The target is an HxlR family transcriptional regulator from Actinomycetes.

Target sequence: MATSVLGKDPRCPVARSLEVLGEKWTILVVREALAGVTRFSDFQQRLGVAKDVLAARLSTLVEFDVLERRSYRAEGERERSEYLLTEAGRDLGVVLASFAQWGDTHRPTGFGPVVEHRERGTNELLHIAFVASDGREVALENVETLSGPGALPAAG

Starting minibinder sequence: SSLSEEIRELIEEIKEEFYEDPTRFTIFKYIILAEEFFDDNDDEDDEDIDLLEELYEKLKEILEKF

Predicted structure:
Amino acid sequence: MATSVLGKDPRCPVARSLEVLGEKWTILVVREALAGVTRFSDFQQRLGVAKDVLAARLSTLVEFDVLERRSYRAEGERERSEYLLTEAGRDLGVVLASFAQWGDTHRPTGFGPVVEHRERGTNELLHIAFVASDGREVALENVETLSGPGALPAAG
Amino acid sequence: SSLSEEIRELIEEIKEEFYEDPTRFTIFKYIILAEEFFDDNDDEDDEDIDLLEELYEKLKEILEKF
């Protein structure tokens, strides 16, 4: 079990997510997995990261069920592995898109946005936002963050 | 060669892990590294590769106990 970074609140979902995603290369490995990469050598070639760093990031992602390691051994060959996205892993697509949106907005290169998200079929340009159950976008100034049923009682 | 040095360093790291208090994370990390090394050197016939294979199998046995 990874060491908690939750401070006083062991249930904080952001801190719990950081146990998995809190290293730079971990998020970048997920980015490549979302792009369809499954083999260690392909991850390494695309990222240019040292083998020991990559192995550590993959180990974390498998431990936390973001990737599934599928191993196989053909007769007379050594065991080989692929690292496949789980449902939890695929759900990080929105997280990665949020990172890209923030990065292009607040860390601009001067050449415009690097990444665009578009709806298939319509080619409409998309952005990350809070959306109500009826599909309406809600501006950040109107979003209120409240304790849910999983929260610990407030300290008195 | 740099390849022979790399495999020997990996072997020593794995041996040291066996003598320390290993975690599931470090065991799995070294399993991944050994597999990548085997993929890079699939057609070599070397005593160091044979030793790494033995350590790799032992790492998998230890992982099953976690």
């Amino acid at each position: 079990m990874a060491t908690s970074v939750l401070g006083k609140d062991p249930r904080c979902p952001v801190a719990r997510s950081l146990e998995v995603l809190g290293e730079k290369w971990t998020i970048l490995v997920v980015r490549e997995a979302l792009a369809g990469v499954t083999r260690f050598s392909d991850f390494q070639q695309r990222l240019g990261v040292a083998k020991d760093v990559l192995a550590a990031r993959l180990s974390t992602l498998v431990e936390f069920d973001v990737l599934e390691r599928r191993s196989y051994r053909a007769e007379g060959e050594r065991e080989r592995s692929e690292y496949l996205l789980t449902e939890a892993g695929r759900d990080l697509g929105v997280v990665l898109a949020s990172f890209a949106q923030w990065g292009d907005t607040h860390r601009p290169t001067g050449f415009g946005p690097v990444v665009e998200h578009r709806e298939r079929g319509t080619n409409e340009l998309l952005h990350i936002a809070f959306v109500a159950s009826d599909g309406r976008e809600v501006a950040l100034e109107n979003v209120e963050t409240l304790s849910g049923p999983g929260a610990l009682p407030a300290a008195g | 060669s740099s390849l022979s040095e790399e495999i020997r360093e990996l072997i020593e790291e794995i041996k040291e892990e066996f003598y320390e208090d290993p975690t599931r994370f470090t065991i799995f990390k070294y399993i991944i590294l050994a597999e990548e090394f085997f993929d890079d050197n699939d057609d070599e016939d070397d005593e160091d590769i044979d030793l790494l294979e033995e350590l790799y199998e032992k790492l998998k046995e230890i992982l099953e106990k976690f």

Every structure here is computed, and every judgment of binding is drawn from those models, not from experiment.

## Design 1: D40→E

D40, on the binder's second helix, forms a salt bridge with the target's K51. With D40→E, predicted binding is about level with that of the parent, the best design so far, which at this point is the starting sequence. The longer acid makes the same bridge, so either length appears to serve. The mutation is not kept.

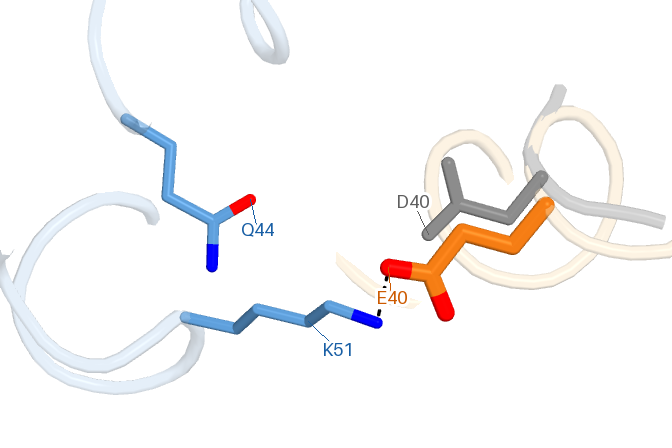
D40→E near target Q44 and K51, with the old side chain in gray, the new one in orange and target residues in blue. In every panel, a dashed line is a polar contact in that particular model; the text follows the consensus of the predictions, so the two can differ.

## Design 2: E6→Y, K29→M, D40→E

The binder's E6, on the first helix, has no lasting contact with the target. K29, on the second, lies against target A55 and A56, and D40 pairs with target K51. Mutating all three gives a poorer predicted binder, which the model cannot place reliably. Since D40→E is harmless alone, suspicion falls on the other two, chiefly on K29→M because it lies in the interface.

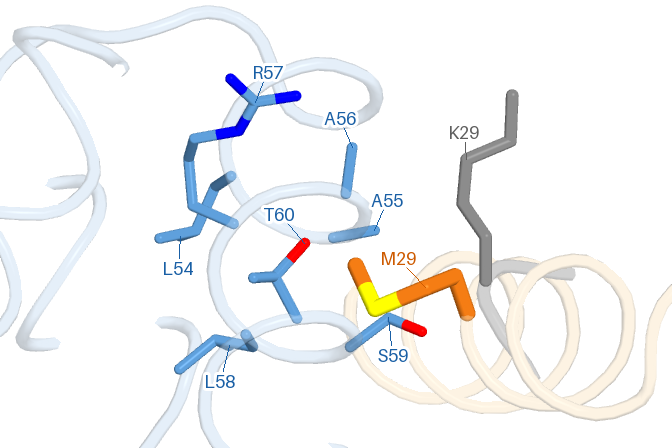
K29→M laid onto the parent's pose, with target residues including A55, A56 and S59.

## Design 3: D39→E

D39, on the binder's second helix, pairs with the target's R80. Lengthening it to glutamate leaves predicted binding essentially unchanged. E39 rests against R80 and forms its salt bridge with target R39 instead. One arginine partner seems as good as the other, and the parent stays.

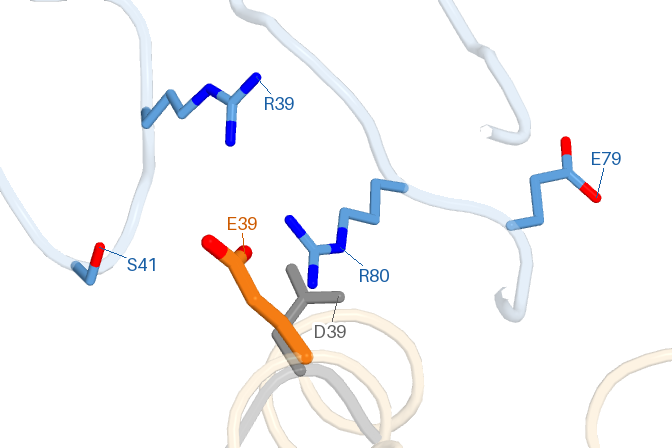
D39→E with target R39, S41, E79 and R80.

## Design 4: E53→Q

On the binder's third helix, E53 makes a salt bridge with R78 in a target loop. E53→Q removes the charge while keeping the shape. The design is neither a better nor a poorer predicted binder, although its pose is too uncertain for contacts to be read. The result hints that this bridge is dispensable, and the mutation is dropped.

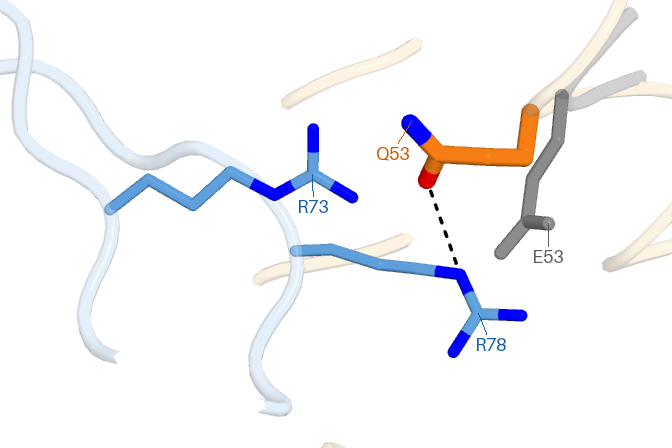
E53→Q with target R73 and R78.

## Design 5: L33→M

L33, on the binder's second helix, touches target K51, D52 and A55. Methionine here makes no real difference to predicted binding. M33 keeps D52 and A55 but loses K51, while the binder's F25 picks up target T60. One hydrophobic side chain apparently stands in for the other, and leucine is retained.

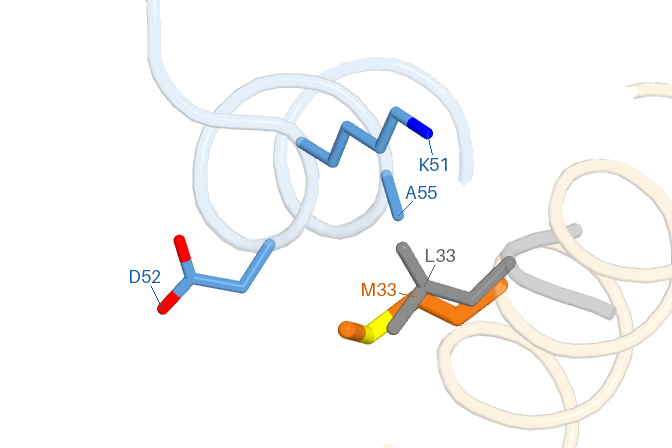
L33→M with target K51, D52 and A55.

## Design 6: K29→G, E35→R, E44→Y

The binder's K29 covers target A55 and A56, while E35 forms a salt bridge with target R69 and a hydrogen bond with S81. E44 sits in a binder loop with no regular partner. The triple mutant is a poorer predicted binder and has no dependable pose. Glycine removes a contacting side chain and tends to weaken a helix, and arginine at 35 would face another positive charge. Either could be responsible, but the mutations cannot be separated.

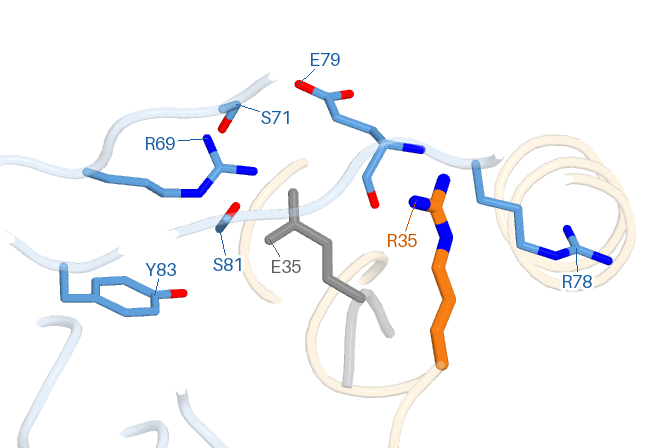
E35→R laid onto the parent's pose, with target residues including R69, S81 and Y83.

## Design 7: E53→W

The binder's E53, partner of target R78, now becomes a bulky aromatic residue. Predicted binding stays about where it was. W53 finds no consistent contact, but the binder's D39 takes up a salt bridge with R78, and F25 reaches target T60. As with glutamine, the charge at 53 seems expendable, perhaps here because another acid replaces it. The parent is unchanged.

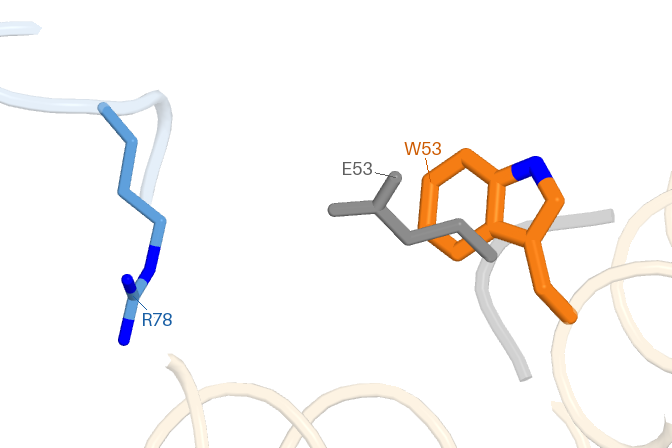
E53→W with target R78.

## Design 8: E36→A

E36, on the binder's second helix, presses against the target's F40 and K51 without forming a salt bridge to the lysine. Trimming it to alanine yields a far better predicted binder.

A36 touches the same residues, and new contacts appear around it: the binder's F37 meets target K51, I49 meets target R78, and D50 forms a salt bridge with R78. Farther along the helix, the binder's F25 loses target A56 and its backbone hydrogen bond to S59. Holding a carboxylate against an aromatic ring, with no ion pair to repay the loss of water, is probably costly. Alanine removes that cost, favors a helix and may let the surfaces settle closer. This design becomes the parent.

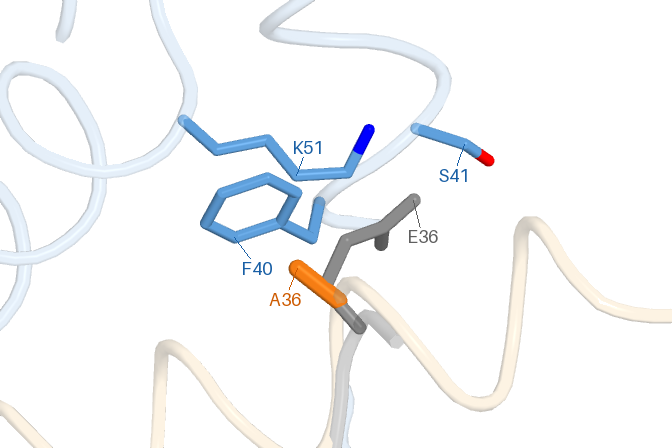
E36→A with target F40, S41 and K51.

## Design 9: R24→G, A36→L, I49→K

In the new parent, R24 on the second helix pairs with target E63, A36 sits against target F40 and K51, and I49 on the third helix touches target R78. Together these mutations make a far poorer predicted binder, with no trustworthy placement on the target. Each is a plausible cause: glycine deletes an ion pair, leucine may crowd the space that alanine fits, and lysine brings positive charge toward an arginine.

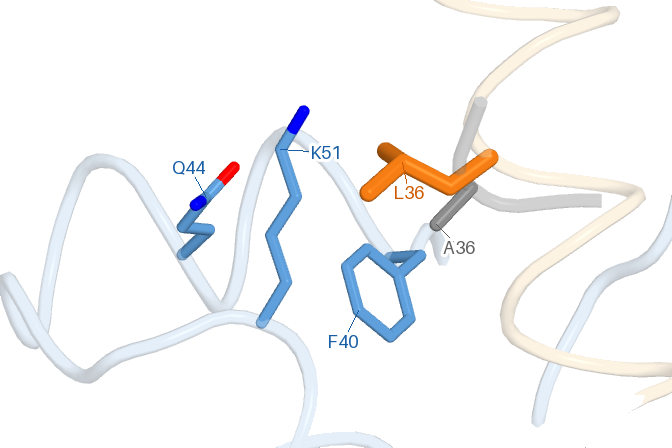
A36→L with target F40, Q44 and K51.

## Design 10: S4→A

S4 lies on the binder's first helix and makes no sustained contact with the target. S4→A has no appreciable effect on predicted binding. Alanine is equally uninvolved, as expected of a small substitution away from the interface, and it is not carried forward.

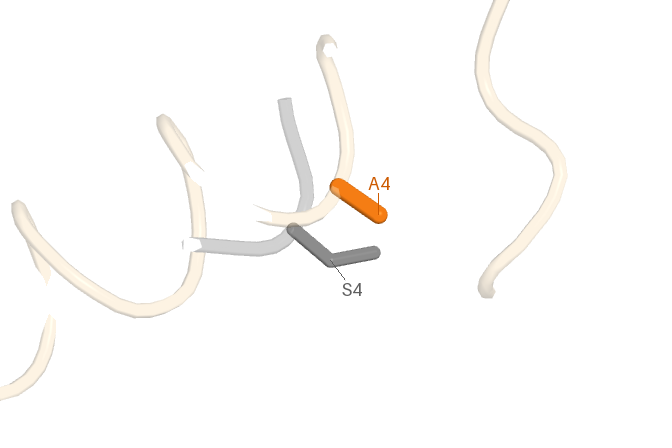
S4→A, with no target residue near enough to be drawn.

## Design 11: R24→D

This mutation reverses the charge of the binder's R24, which forms a salt bridge with target E63. The result is a far poorer predicted binder. D24 has no stable partner, and the distant bridge between binder D39 and target R80 also disappears. An acid at 24 cannot pair with E63 and may repel it, perhaps unsettling the whole helix. The loss of R24 could likewise have contributed in design 9.

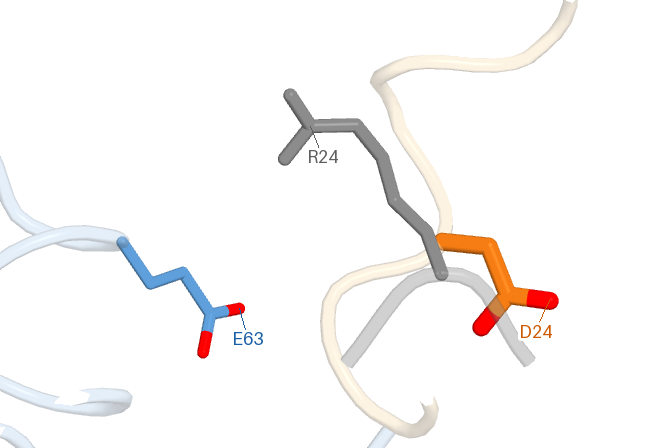
R24→D with target E63.

## Design 12: K29→L

The binder's K29 lies across target A55 and A56, and K29→L puts a branched hydrophobic side chain in its place. The design is a far poorer predicted binder, and the model no longer settles on a pose. Contact with alanines might suggest that any nonpolar residue would do, yet the designs with methionine and glycine here also lose ground, albeit alongside other mutations. Lysine may be suited because its slender chain covers the alanines while its charged tip stays in water, though the contacts do not establish this.

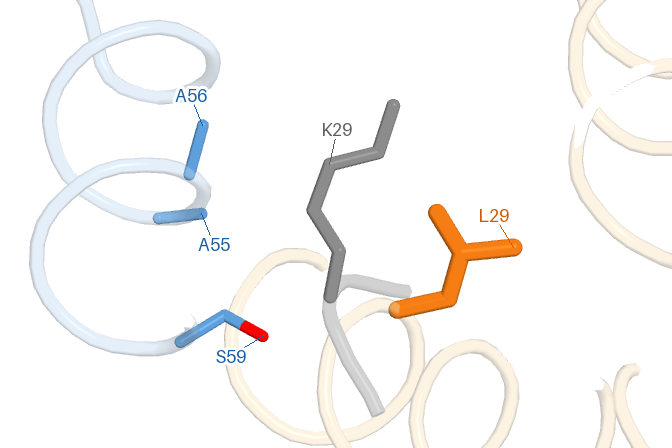
K29→L laid onto the parent's pose, with target A55, A56 and S59.

## Design 13: F28→M

F28, on the binder's second helix, rests against target S59, V62 and R69. Exchanging the ring for methionine produces a better predicted binder. M28 keeps S59 and R69 and gives up V62. The binder's F25 recovers target A56 and its backbone hydrogen bond to S59, and adds T60. An unfavorable approach between binder E35 and target E79 also goes away. The slimmer, flexible side chain probably lets this end of the helix seat more comfortably. The design is the new parent, carrying E36→A and F28→M.

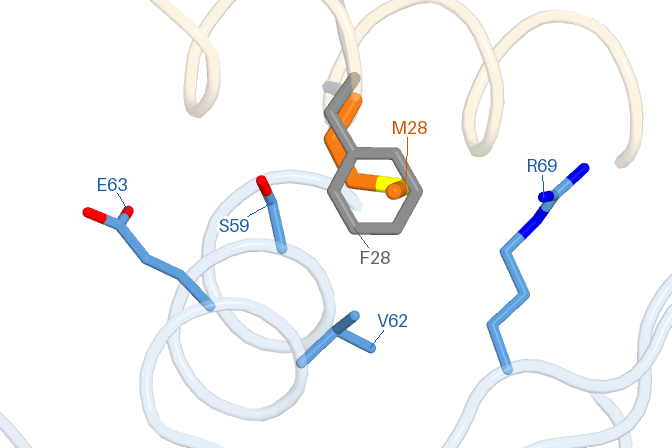
F28→M with target S59, V62, E63 and R69.

## Design 14: L33→V, E35→Q, D50→F

The binder's L33 touches target K51, D52 and A55. E35 pairs with target R69, lies against R80 and hydrogen bonds to S81 and Y83, while D50 on the third helix pairs with target R78. With all three replaced, the design is a poorer predicted binder.

V33 reaches only K51. Q35 hydrogen bonds to R69, S81 and the backbone of E79 but cannot form an ion pair, and F50 finds no partner. Binder D39 and I49 also lose their contacts with target R80 and R78, respectively. Thinner packing and lost charge pairing probably share the blame.

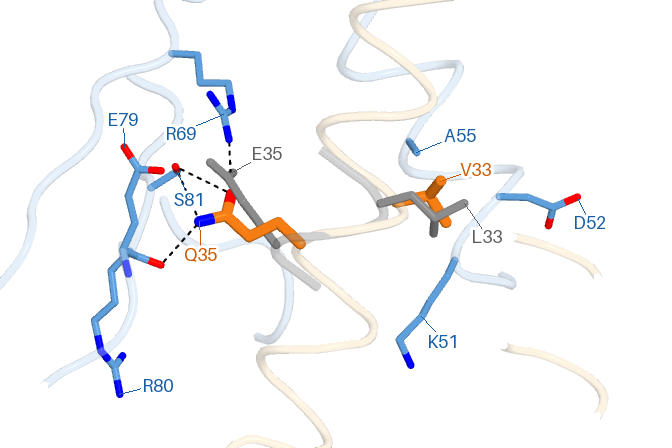
E35→Q and L33→V with target residues including K51, D52, A55, R69 and S81.

## Design 15: I32→Y

I32, in the middle of the binder's second helix, fits among target F40, A55, L58, S59 and Y83. Tyrosine makes this a far poorer predicted binder. Y32 keeps L58, S59 and Y83 but leaves F40 and A55 for V62 and R69. The binder's M28 loses its contacts with S59 and R69, and E35 again comes near target E79. The ring seems too large for this mostly hydrophobic pocket and spills into the space that M28 uses.

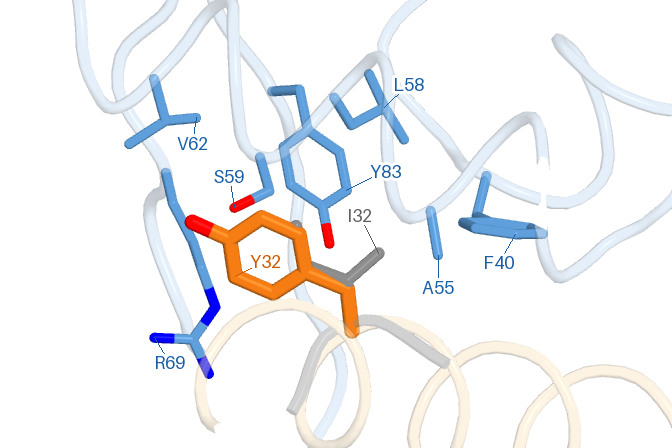
I32→Y with target F40, A55, L58, S59, V62, R69 and Y83.

## Design 16: F38→Y

F38, late in the binder's second helix, leans on target R78. Adding a hydroxyl gives a comparable predicted binder. Y38 keeps R78 and hydrogen bonds to the backbone of target E79, and binder E35 engages target S81 more fully, but binder I49 lets go of R78. The changes may cancel, or the new hydrogen bond may be worth little more than one to water. The parent stands.

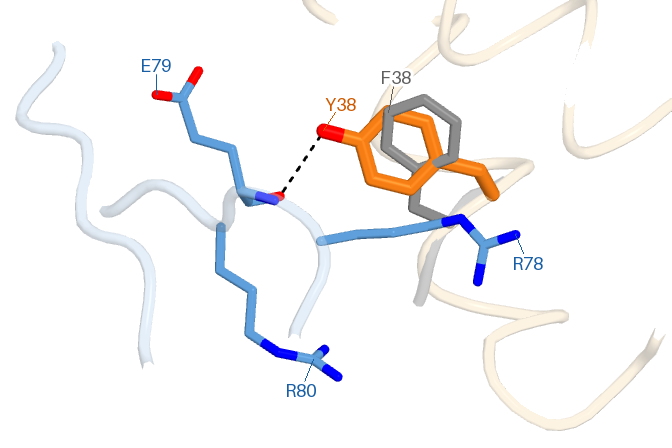
F38→Y with target R78, E79 and R80.

## Design 17: E35→S, F38→Y, D50→W

The binder's E35 engages target R69, R80, S81 and Y83, while F38 and D50 both meet target R78, the latter through a salt bridge. This combination is a poorer predicted binder. S35 only grazes R69 and Y83, Y38 stays on R78, and W50 has no persistent contact. Binder M28, A36 and D39 also shed contacts, although R24 regains a bridge to target E63 that had lapsed in the parent. F38→Y is neutral alone, which points to the loss of one or both acids.

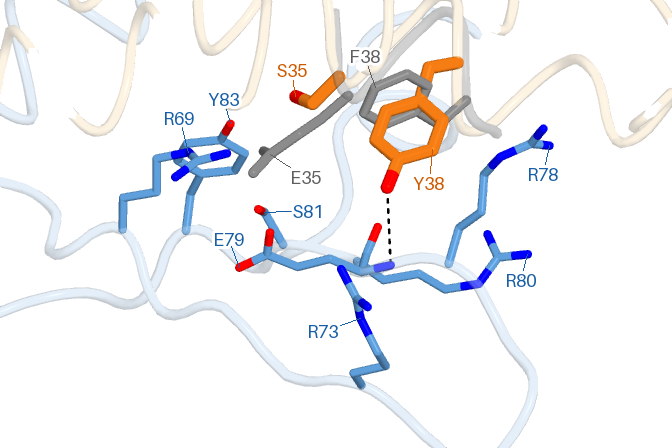
E35→S and F38→Y with target residues including R69, R78, S81 and Y83.

## Design 18: F25→I, F38→M, N41→Q

The binder's F25 touches target A56, S59 and T60, and its backbone hydrogen bonds to S59. F38 lies against target R78, which N41, in a binder loop, only brushes. Changing the three together gives a better predicted binder, and all are kept.

I25 preserves the backbone hydrogen bond and shifts its side-chain contact to target E63, where binder R24 now both rests and forms a salt bridge. M38 and Q41 meet R78 much as their predecessors did. Binder E35 gains a hydrogen bond to the backbone of target S81, while D39, I49 and D50 lose contacts with target R80 or R78. A closer fit around E63 may explain the gain, but no single mutation can be credited. The loss of the D50 bridge here also suggests that E35 is the more important acid in designs 14 and 17.

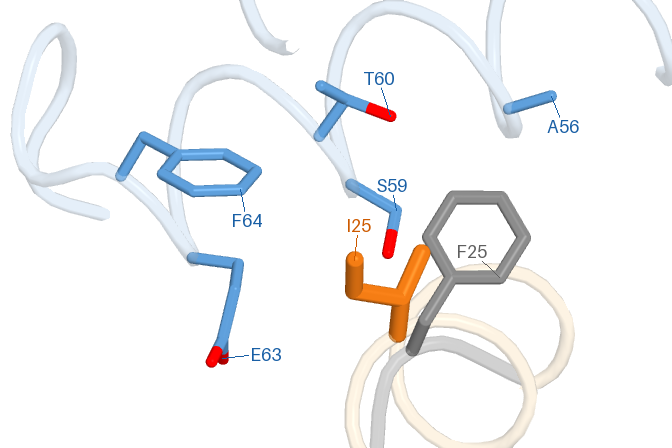
F25→I with target A56, S59, T60, E63 and F64.

## What the target wants

The best design overall is design 18, which carries F25→I, F28→M, E36→A, F38→M and N41→Q. It is a far better predicted binder than the starting sequence, and its interface is modelled with confidence.

Final sequence: SSLSEEIRELIEEIKEEFYEDPTRITIMKYIILAEAFMDDQDDEDDEDIDLLEELYEKLKEILEKF

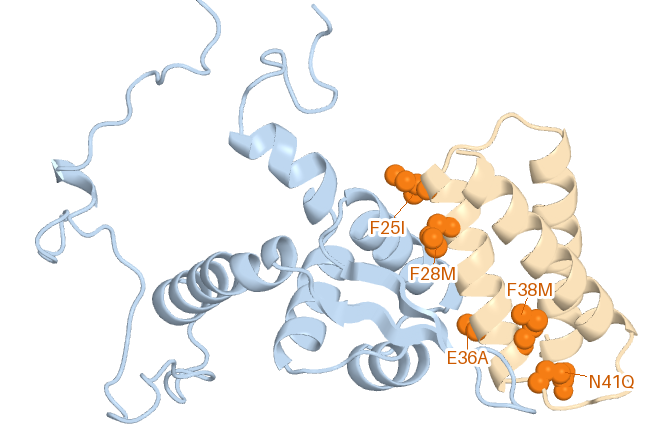
The final complex, with the target in pale blue, the binder in pale orange and the side chains that differ from the start as orange spheres.

The predictions favor a binder whose second helix carries the interface with modestly sized nonpolar side chains. Isoleucine at 32 suits the pocket around target F40, A55, L58 and Y83, and alanine at 36 suits the spot against target F40 and K51. Methionine is preferred to phenylalanine at 28, and leucine or methionine serves at 33. Isoleucine at 25 and methionine at 38 belong to the best design, though neither is tested alone.

Around this core, the models favor arginine at 24 facing target E63 and lysine at 29 over target A55 and A56. They also appear to favor glutamate at 35 beside target R69 and S81, on evidence from combined mutations only. Positions 39 and 40 accept either acid, and 53 can do without its charge. The substitutions to avoid are tyrosine at 32, leucine at 29, aspartate at 24 and a return to glutamate at 36.